# A minibinder against peptidyl-tRNA hydrolase

The target is a peptidyl-tRNA hydrolase from Gammaproteobacteria: MPLDELAQLIAGGEKDEAPEEGLYIYSIVPTSLEMDAGKASAQNGHAFEYSLKCARHLVPEIAERYENHETRGSKVALKAKNQQQLVKAYVQARELGLPCALVADRTHVMPPHFDGSPIITACAIGPCTKAQARPITKKFQCL

The starting design is a 65-residue minibinder: DEVEEIIRLAFNIFSDGGNKISYEKFAEAVRRLAKTMKSTQDLLEFVLYFAANGDPEEFLRRARQ

Predicted starting complex, target first:
């Protein structure tokens, strides 16, 4: 077998595998809930997992690339002012057809608002490219 | 039940956004909508849309339709 044919079989990527734009999942948490780092990290973890689960149904090829691609997908944590901004980001992601998820939590207690009622603690968007997420993510700073 | 969970969740979102609305009025509106919706998922999406826009008066008005 000629060496150039073997390289095409092994590499596979030069024409279809040019460095592709990276895939990201963004997770947004509200500062109004005053979660400590451990709680926020756990909520981000749930959000990343739920959004990826959504992507496995909505865009299974993208989810597979995110999980199994050699360059591995990235995770980014962002902050928003309050729960309403999270829901706004979620609605916008739905309108754009992006994978997304909300995380609700009944264990976060912060008087006077939160007495065990469910609250939104995180919103994730992706896997998707930076460009796809930018209309939403440009509004938020890194956590 | 699921409708009551939706009520509590959405009310917290409105309150966190600075909107003032009576819990009782809001809950009654959601319960009315629940009777007309095909599923609780449809109800949740509708309620989240209005919670995101922070307009409880528009929500109450639409719930009467």
């Amino acid at each position: 077998m000629p060496l150039d044919e073997l390289a095409q079989l092994i590499a596979g990527g030069e024409k279809d595998e040019a460095p592709e734009e990276g895939l990201y999942i963004y997770s947004i948490v509200p500062t109004s809930l005053e979660m400590d780092a451990g709680k926020a990290s756990a909520q981000n973890g749930h959000a990343f997992e739920y959004s990826l689960k959504c992507a496995r149904h909505l865009v299974p090829e993208i989810a597979e690339r995110y999980e199994n691609h050699e360059t591995r997908g990235s995770k980014v944590a962002l902050k928003a002012k309050n729960q309403q901004q999270l829901v706004k980001a979620y609605v916008q992601a739905r309108e754009l057809g992006l994978p997304c998820a909300l995380v609700a939590d009944r264990t976060h207690v912060m008087p006077p608002h939160f007495d065990g009622s469910p609250i939104i603690t995180a919103c994730a968007i992706g896997p998707c490219t930076k460009a796809q997420a930018r209309p939403i993510t440009k509004k938020f700073q890194c956590l | 039940d699921e409708v009551e969970e939706i009520i509590r969740l959405a009310f917290n979102i409105f309150s966190d956004g600075g909107n003032k609305i009576s819990y009782e009025k809001f809950a009654e509106a959601v319960r009315r909508l629940a009777k007309t919706m095909k599923s609780t998922q449809d109800l949740l999406e509708f309620v989240l849309y209005f919670a995101a826009n922070g307009d409880p008066e528009e929500f109450l008005r639409r719930a009467r339709q």

On one side of the target site, Asn82 leads into a helix that presents Gln83, Gln84, Val87, Lys88, Tyr90, Val91 and Arg94. On the other, a loop carrying Ser117 and Pro118 runs into a strand at Ile119 and Ile120. This makes a hydrophobic middle with a polar rim, which also includes target Ser32 and Arg106. The binder's helix 1 reaches across both sides, while its helix 3 lies against the target helix.

All structures and binding effects here are computed, not measured. Each candidate is made from the best design so far, the baseline, and compared with it.

## The hydrophobic middle and the Gln83 rim

Our model suggests that the first candidate, Leu9Val with Asp16Arg, hinders recognition of the target. Both positions are on helix 1. In the baseline, Leu9 rests against target Pro118, Ile119 and Ile120, and Asp16 hydrogen-bonds to target Ser32 and Gln83, including the Gln83 backbone. Valine shortens the hydrophobic reach, and arginine puts a long cationic donor where a compact acceptor was. Either could hurt, but the candidate cannot be placed reliably on the target.

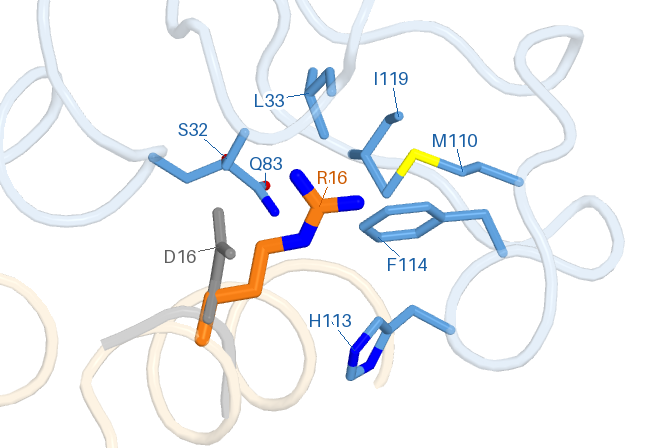
Asp16Arg laid onto the baseline pose, with the old side chain gray, the new one orange, and target residues including Ser32 and Gln83 blue. Here and below, any dashes link polar atoms that lie close in one sampled model; the description keeps to bonds found in a majority of the models.

Scoring Leu9Arg with Leu48Phe suggests poorer binding. The two binder leucines cover the nonpolar middle, Leu9 at target Pro118 to Ile120 and Leu48, from helix 3, at target Val87. No dependable pose emerges, so I can only infer that a charge is costly to bury there, or that the ring crowds the surface.

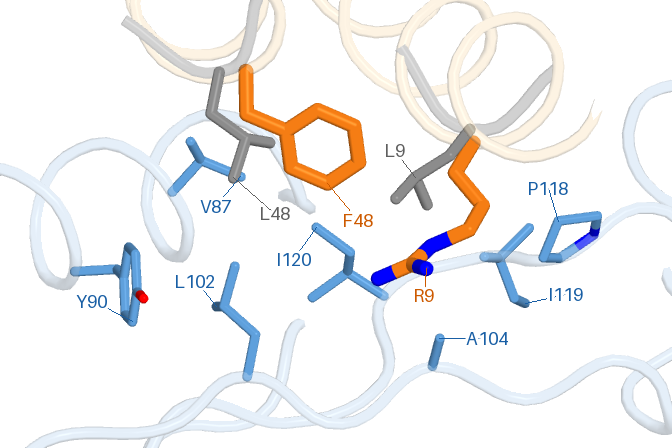
Leu48Phe and Leu9Arg laid onto the baseline pose, near target Val87, Tyr90, Pro118 and Ile120.

Next is Asp16Leu with Ala52Ile, predicted to bind more loosely than the baseline. Leucine cannot make the aspartate's side-chain hydrogen bonds to target Ser32 and Gln83. On helix 3, Ala52 already meets target Val87 and Lys88 with just a methyl group, so a branched isoleucine may not fit. The new contacts are uncertain, and the starting design remains the baseline.

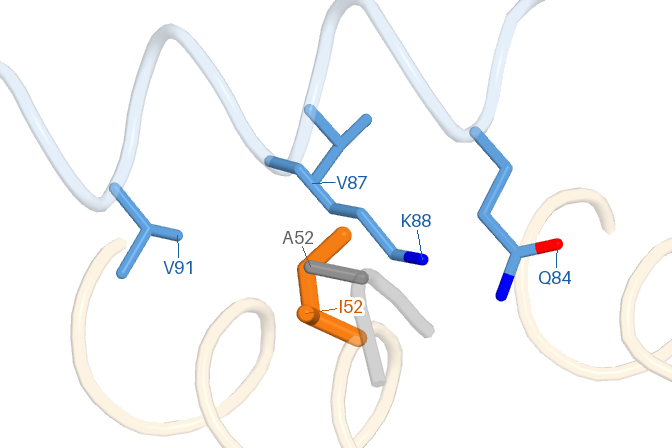
Ala52Ile beside target Gln84, Val87, Lys88 and Val91.

## Along the target helix

Assuming the binder acquires Gly17Ala and Tyr49Lys, the complex is expected to be far more stable. Gly17, on helix 1, only grazes target Asn82 and Gln84, whereas alanine sits against Gln84. Tyr49, on helix 3, hardly reaches target Val91 and Glu95, whereas lysine lies against Val91. Helix 1 gains elsewhere too: Asn12 hydrogen-bonds to target Ser117, Ile13 meets target Gln83, and Asp16 meets target Asn82.

Alanine probably steadies the helix while filling a small gap, and lysine's aliphatic stem can cover a valine while its charge stays in water. I cannot divide the credit between them, and both go into the new baseline.

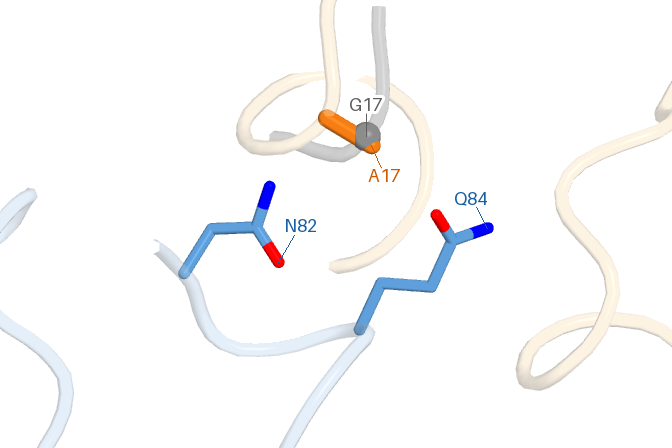
Gly17Ala beside target Asn82 and Gln84.

Under Asn12Phe, Lys49Ile and Ala52Tyr, the modelled affinity moves sharply downward. The baseline's Asn12 hydrogen-bonds to target Ser117 and the Pro118 backbone, which a phenyl ring cannot do. Meanwhile isoleucine brings branching opposite target Val91, and tyrosine needs much more room than alanine at target Val87 and Lys88. Lost bonds and crowding are both plausible, though there is no trustworthy pose to check.

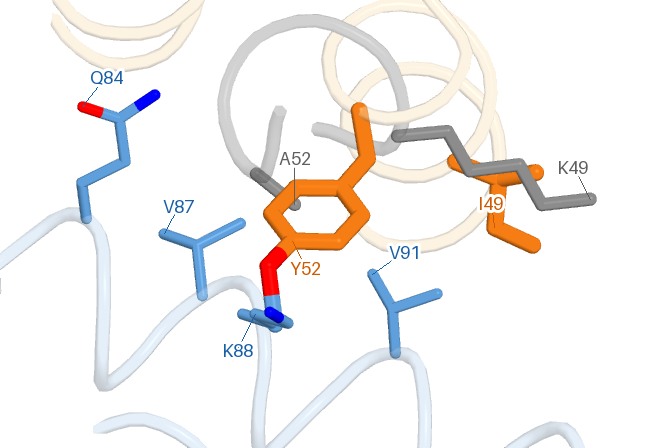
Ala52Tyr and Lys49Ile facing target Gln84, Val87, Lys88 and Val91.

## The polar rim and the Pro118 loop

The combination of Glu5Asp, Asp16Asn and Ala51Gly greatly weakens predicted affinity. In the baseline, Glu5 forms a salt bridge with target Arg106, and the Ala51 backbone hydrogen-bonds to target Gln84. These are small chemical changes, yet the binder's placement becomes uncertain. Asparagine removes the charge and one acceptor oxygen facing target Ser32 and Gln83, while glycine may loosen helix 3. Position 5 gets shorter but keeps its charge.

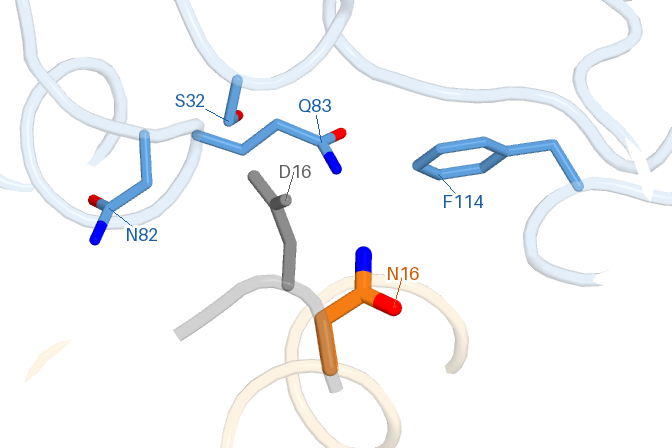
Asp16Asn among target Ser32, Asn82, Gln83 and Phe114.

Our model suggests that Arg8Trp, Asn12Tyr and Leu48Thr together severely hinder recognition. Binder Arg8 and Asn12 both lie along target Ser117 and Pro118, and two large aromatics may be more than that loop can accommodate. Threonine also offers target Val87 less nonpolar surface than leucine does. The candidate has no well-defined docking to distinguish these explanations.

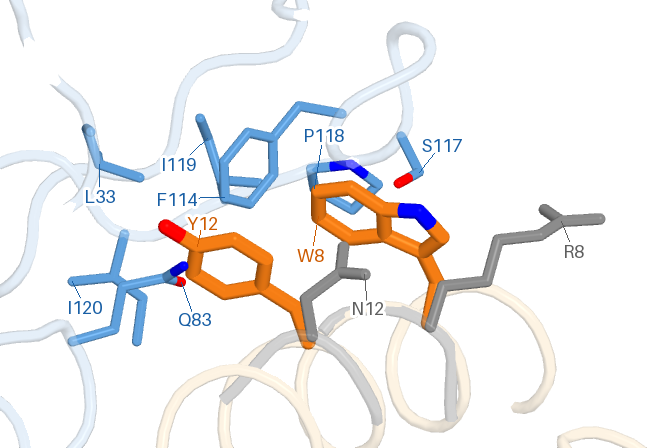
Asn12Tyr and Arg8Trp laid onto the baseline pose, near target Phe114, Ser117, Pro118 and Ile119.

Scoring Asn12Arg with Ala51Leu suggests much poorer binding. Arginine is probably too long to reproduce the asparagine's hydrogen bonds to the target loop. Leucine adds bulk just where the binder's backbone comes close enough to bond with target Gln84, and could push helix 3 away. Where the new side chains actually go is unresolved.

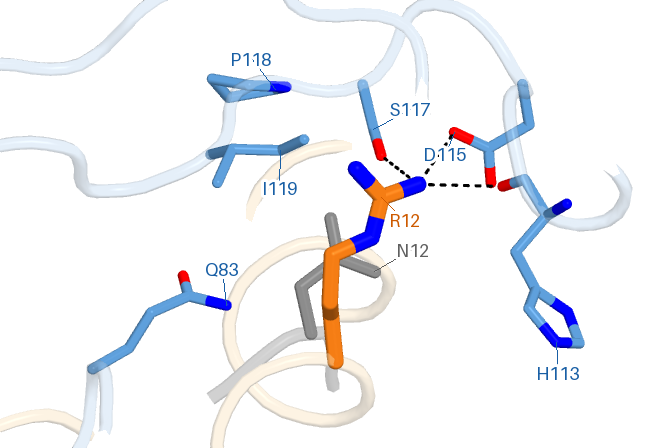
Asn12Arg near target His113, Asp115, Ser117 and Pro118.

With Ile13Ser, Asp16Leu and Ala52Asp, the prediction is a far looser complex than the baseline. Binder Ile13 is central, touching target Gln83, Gln84, Val87 and Ile120. This candidate reverses the local chemistry, turning serine and aspartate toward the nonpolar target Val87, and leucine toward the hydrogen-bonding groups of target Ser32 and Gln83. That mismatch may be why it finds no convincing position.

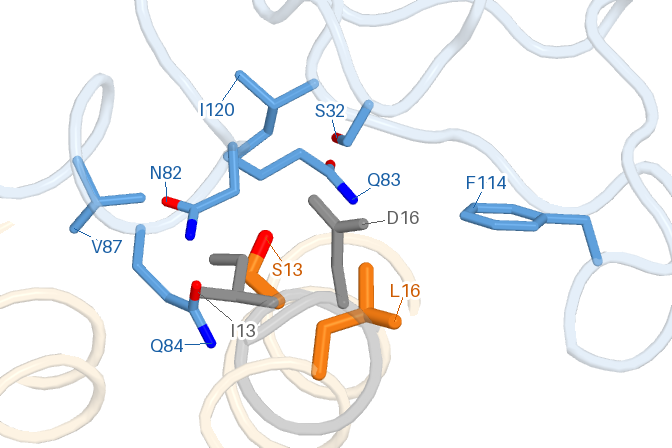
Asp16Leu and Ile13Ser with target Ser32, Gln83, Gln84, Val87 and Ile120.

If the binder takes on Glu5Asp, Arg8His and Ile13Val, the complex is predicted to be more stable. All three shorten side chains on helix 1. Asp5 keeps the salt bridge to target Arg106 and adds contact with Pro118. His8 stays against target Ser117 but leaves Pro118, and Val13 keeps target Gln83, Gln84 and Val87 while giving up Ile120. The Asn12 bond to target Ser117 and the Lys49 contact with target Val91 also disappear.

The contacts alone do not explain the gain, although shorter side chains may let the helix seat more comfortably. Asp5 is evidently tolerated here, which points toward Asp16Asn or Ala51Gly as the trouble in its earlier appearance. Asp5, His8 and Val13 are carried forward.

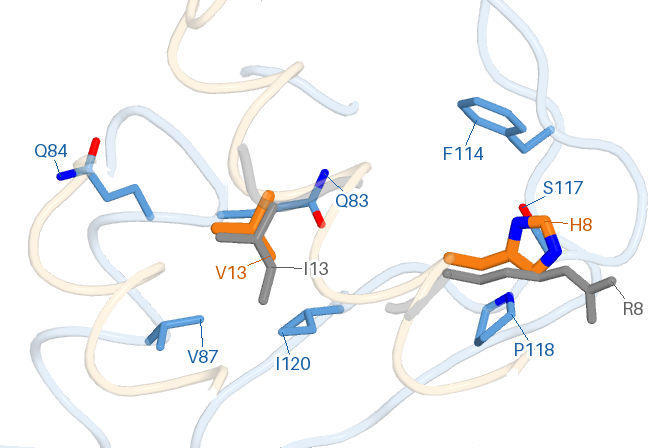
Ile13Val and Arg8His with target Gln83, Gln84, Val87, Ser117 and Pro118.

Under Leu9Ile and Asn12Arg, computed affinity falls. Ile9 touches target Pro118 and Ile120 just as leucine does. Asn12 lies against target Phe114 in this baseline, while arginine reaches the target His113 backbone for a hydrogen bond and rests on Ile119. Binder Glu45 gains a bond to target Tyr90, and Lys49 returns to target Val91.

Against those gains, Asp16 loses its packing with target Asn82 and Gln83 and its bond to the Gln83 backbone. My reading is that the seating of Asp16 matters more than the added contacts.

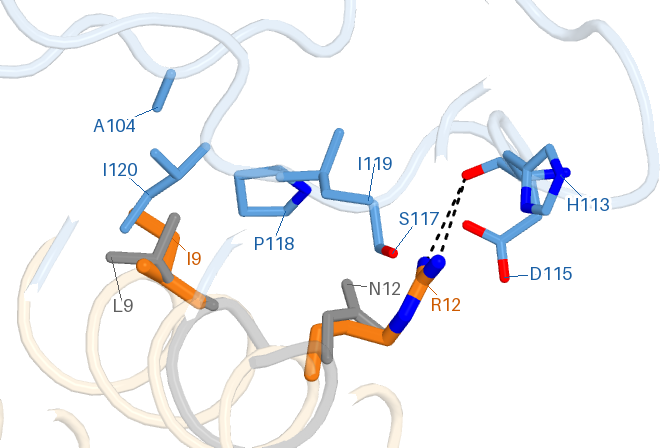
Asn12Arg and Leu9Ile near target His113, Pro118, Ile119 and Ile120.

## Helix 3 and the margins of the site

Pairing Glu45Gln with Leu48Ile weakens predicted affinity. Binder Glu45 forms a salt bridge with target Arg94, whereas neutral glutamine only brushes Tyr90 and Arg94. Ile48 still covers target Val87, though binder Leu9 loses touch with target Pro118. The missing charge pair is the simplest explanation, but the altered branching at position 48 could contribute.

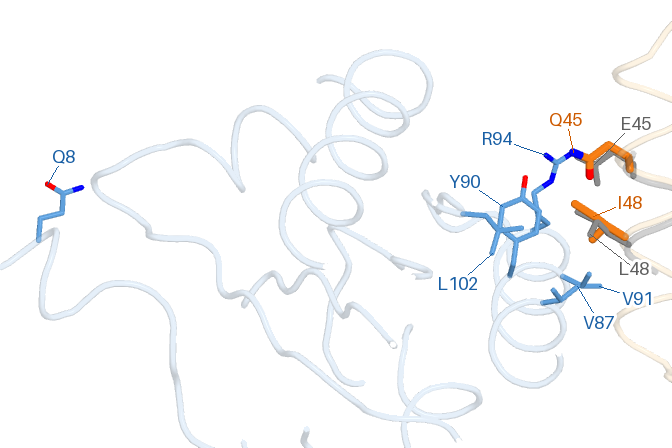
Leu48Ile and Glu45Gln facing target Val87, Tyr90, Val91 and Arg94.

Our model suggests that Asp16Ser with Leu44Trp strongly hinders recognition. Ser16 still touches target Gln83, and makes backbone-mediated hydrogen bonds with Asn82 and Gln84, but the aspartate's bonds to target Ser32 and Gln83 are gone. Binder Leu44 has no persistent partner, and tryptophan merely skims target Leu102 and Ile120, while binder Leu9 loses its own contact with Ile120. The substitute bonds seem a poor exchange for the carboxylate's, although the tryptophan may share the blame.

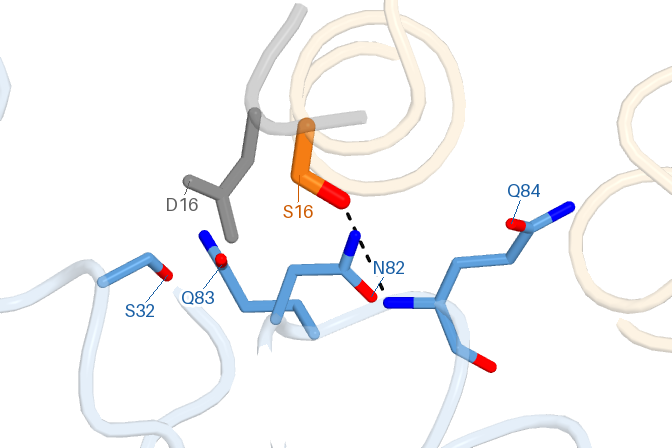
Asp16Ser among target Ser32, Asn82, Gln83 and Gln84.

Scoring Thr40Phe with Gly54Ser suggests poorer binding. Position 40, on helix 3, makes no lasting target contact with either side chain, and position 54, in the following loop, stays at the fringe of target Gln84. Binder Asn12 even regains its bond to target Ser117. The contacts do not account for this loss; the cost may lie in the binder's own fold.

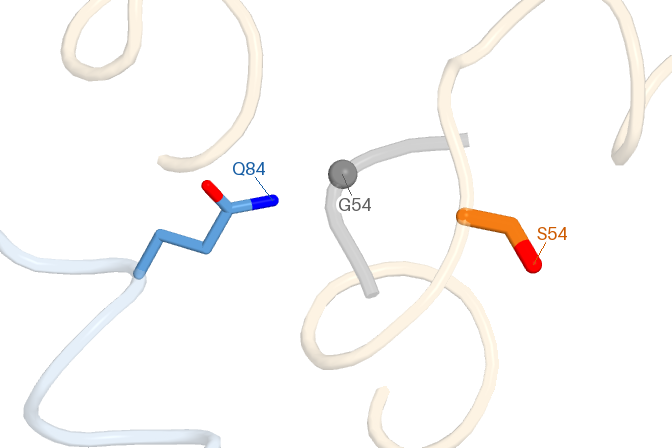
Gly54Ser near target Gln84.

Then comes Leu9Lys with Phe11Trp and Glu45Lys, modelled as much looser than the baseline. Lys9 would bring a charge to the patch that leucine covers at target Pro118 and Ile120, and Lys45 would face target Arg94 with a like charge in place of a salt bridge. Binder Phe11 has no regular target contact, so I suspect the lysines, but the pose is too uncertain to confirm that.

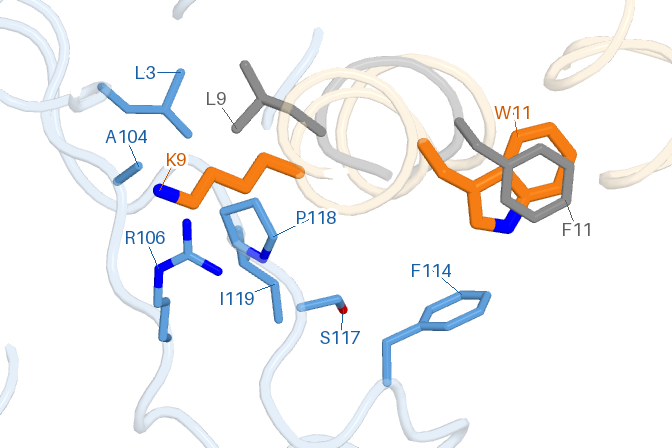
Leu9Lys and Phe11Trp laid onto the baseline pose, near target Arg106, Phe114, Pro118 and Ile119.

Assuming the binder acquires Leu48Phe and Ala51Lys, the complex is expected to be far less stable. Leu48 sits on target Val87, and Ala51 is now only lightly in touch with target Gln84 and Val87. Both replacements add bulk where two helices approach each other. No reliable arrangement results, perhaps because there is too little room between them.

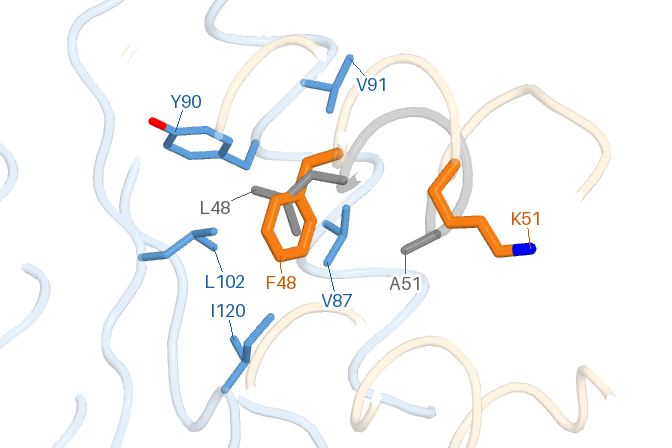
Leu48Phe and Ala51Lys with target Val87, Tyr90, Val91, Leu102 and Ile120.

Under Leu48Arg and Asn53Val, predicted affinity drops steeply. Arginine puts a charge where leucine covers target Val87. Asn53 makes only glancing contact with target Gln84, but it ends helix 3, where a β-branched valine may suit the backbone poorly. Without a credible docked structure, both remain inferences.

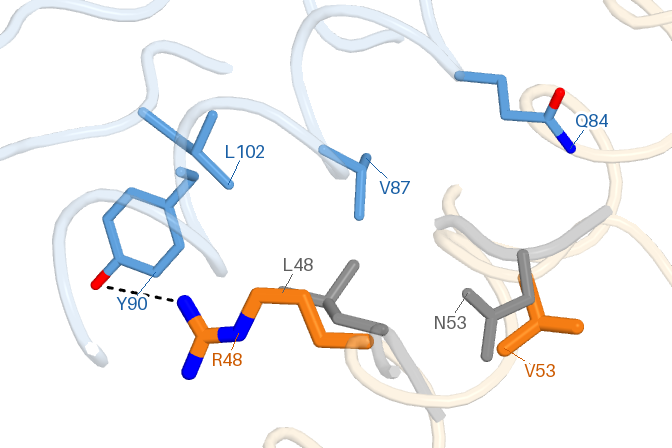
Leu48Arg and Asn53Val with target Gln84, Val87, Tyr90 and Leu102.

## The Pro118 and Ile120 patch

Combining Leu9Ile with Glu57Gln improves predicted affinity. Ile9 keeps leucine's contacts with target Pro118 and Ile120, and position 57, on helix 4, has no consistent target contact before or after. The visible gain is elsewhere, in a hydrogen bond from binder Glu45 to target Tyr90.

That bond also appears in the other Leu9Ile candidate, so isoleucine may subtly adjust how the binder sits, with Asn12Arg the likely liability in that earlier pair. Removing a charge at position 57 could also help, and neither substitution is tested alone. Both are kept.

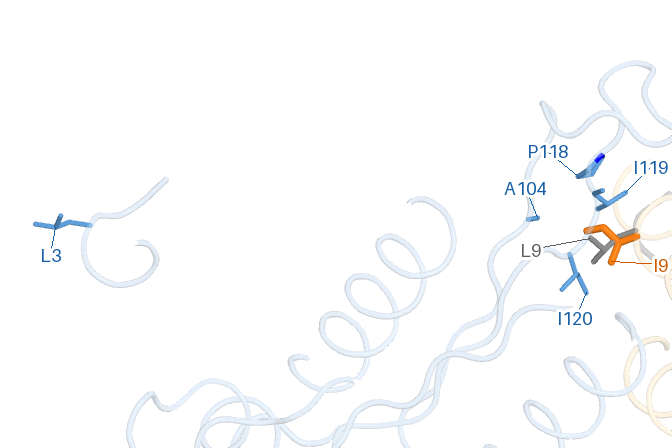
Leu9Ile beside target Ala104, Pro118, Ile119 and Ile120.

## The whole interface

The best design overall carries Glu5Asp, Arg8His, Leu9Ile, Ile13Val, Gly17Ala, Tyr49Lys and Glu57Gln: DEVEDIIHIAFNVFSDAGNKISYEKFAEAVRRLAKTMKSTQDLLEFVLKFAANGDPQEFLRRARQ

It is predicted to bind far better than the start, and its interface is modelled with confidence.

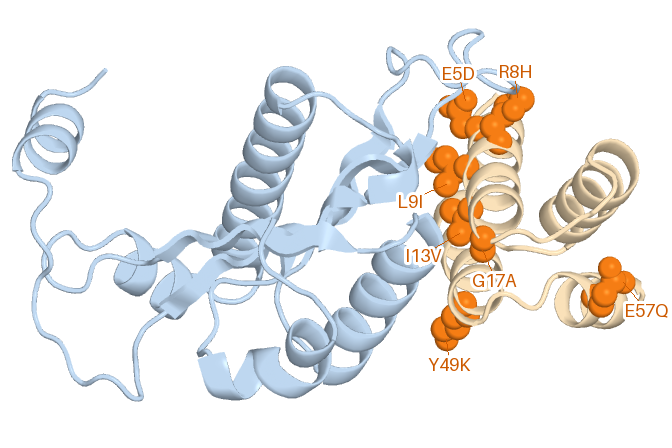
The final complex, with the target pale blue, the binder pale orange, and side chains that differ from the start as orange spheres.

Since every candidate changes several residues, the preferences at single positions are inferred. In the middle of the site, the predictions favor medium-sized aliphatic side chains: Ile9 on target Pro118 and Ile120, Val13 on target Gln83, Gln84 and Val87, and Leu48 on target Val87. Close to the target helix they favor alanine, with Ala17 against target Gln84, and Ala52 against target Val87, Lys88 and Val91 while its backbone bonds to Gln84.

Around the rim they favor three binder carboxylates. Asp5 pairs with target Arg106, Asp16 bonds to target Ser32 and Gln83, and Glu45 engages target Tyr90 and Arg94. Along the loop they favor modest polar residues, with His8 hydrogen-bonded to target Ser117 and Asn12 resting on target Ile119.

The predictions argue against replacing binder Asp16, Glu45 or Leu48, even conservatively, and against putting charge into the hydrophobic middle. They also disfavor large side chains at binder positions 12, 51 and 52, and glycine at 51. An extra contact at the edge appears worth having only if the aliphatic core and the acidic anchors stay seated.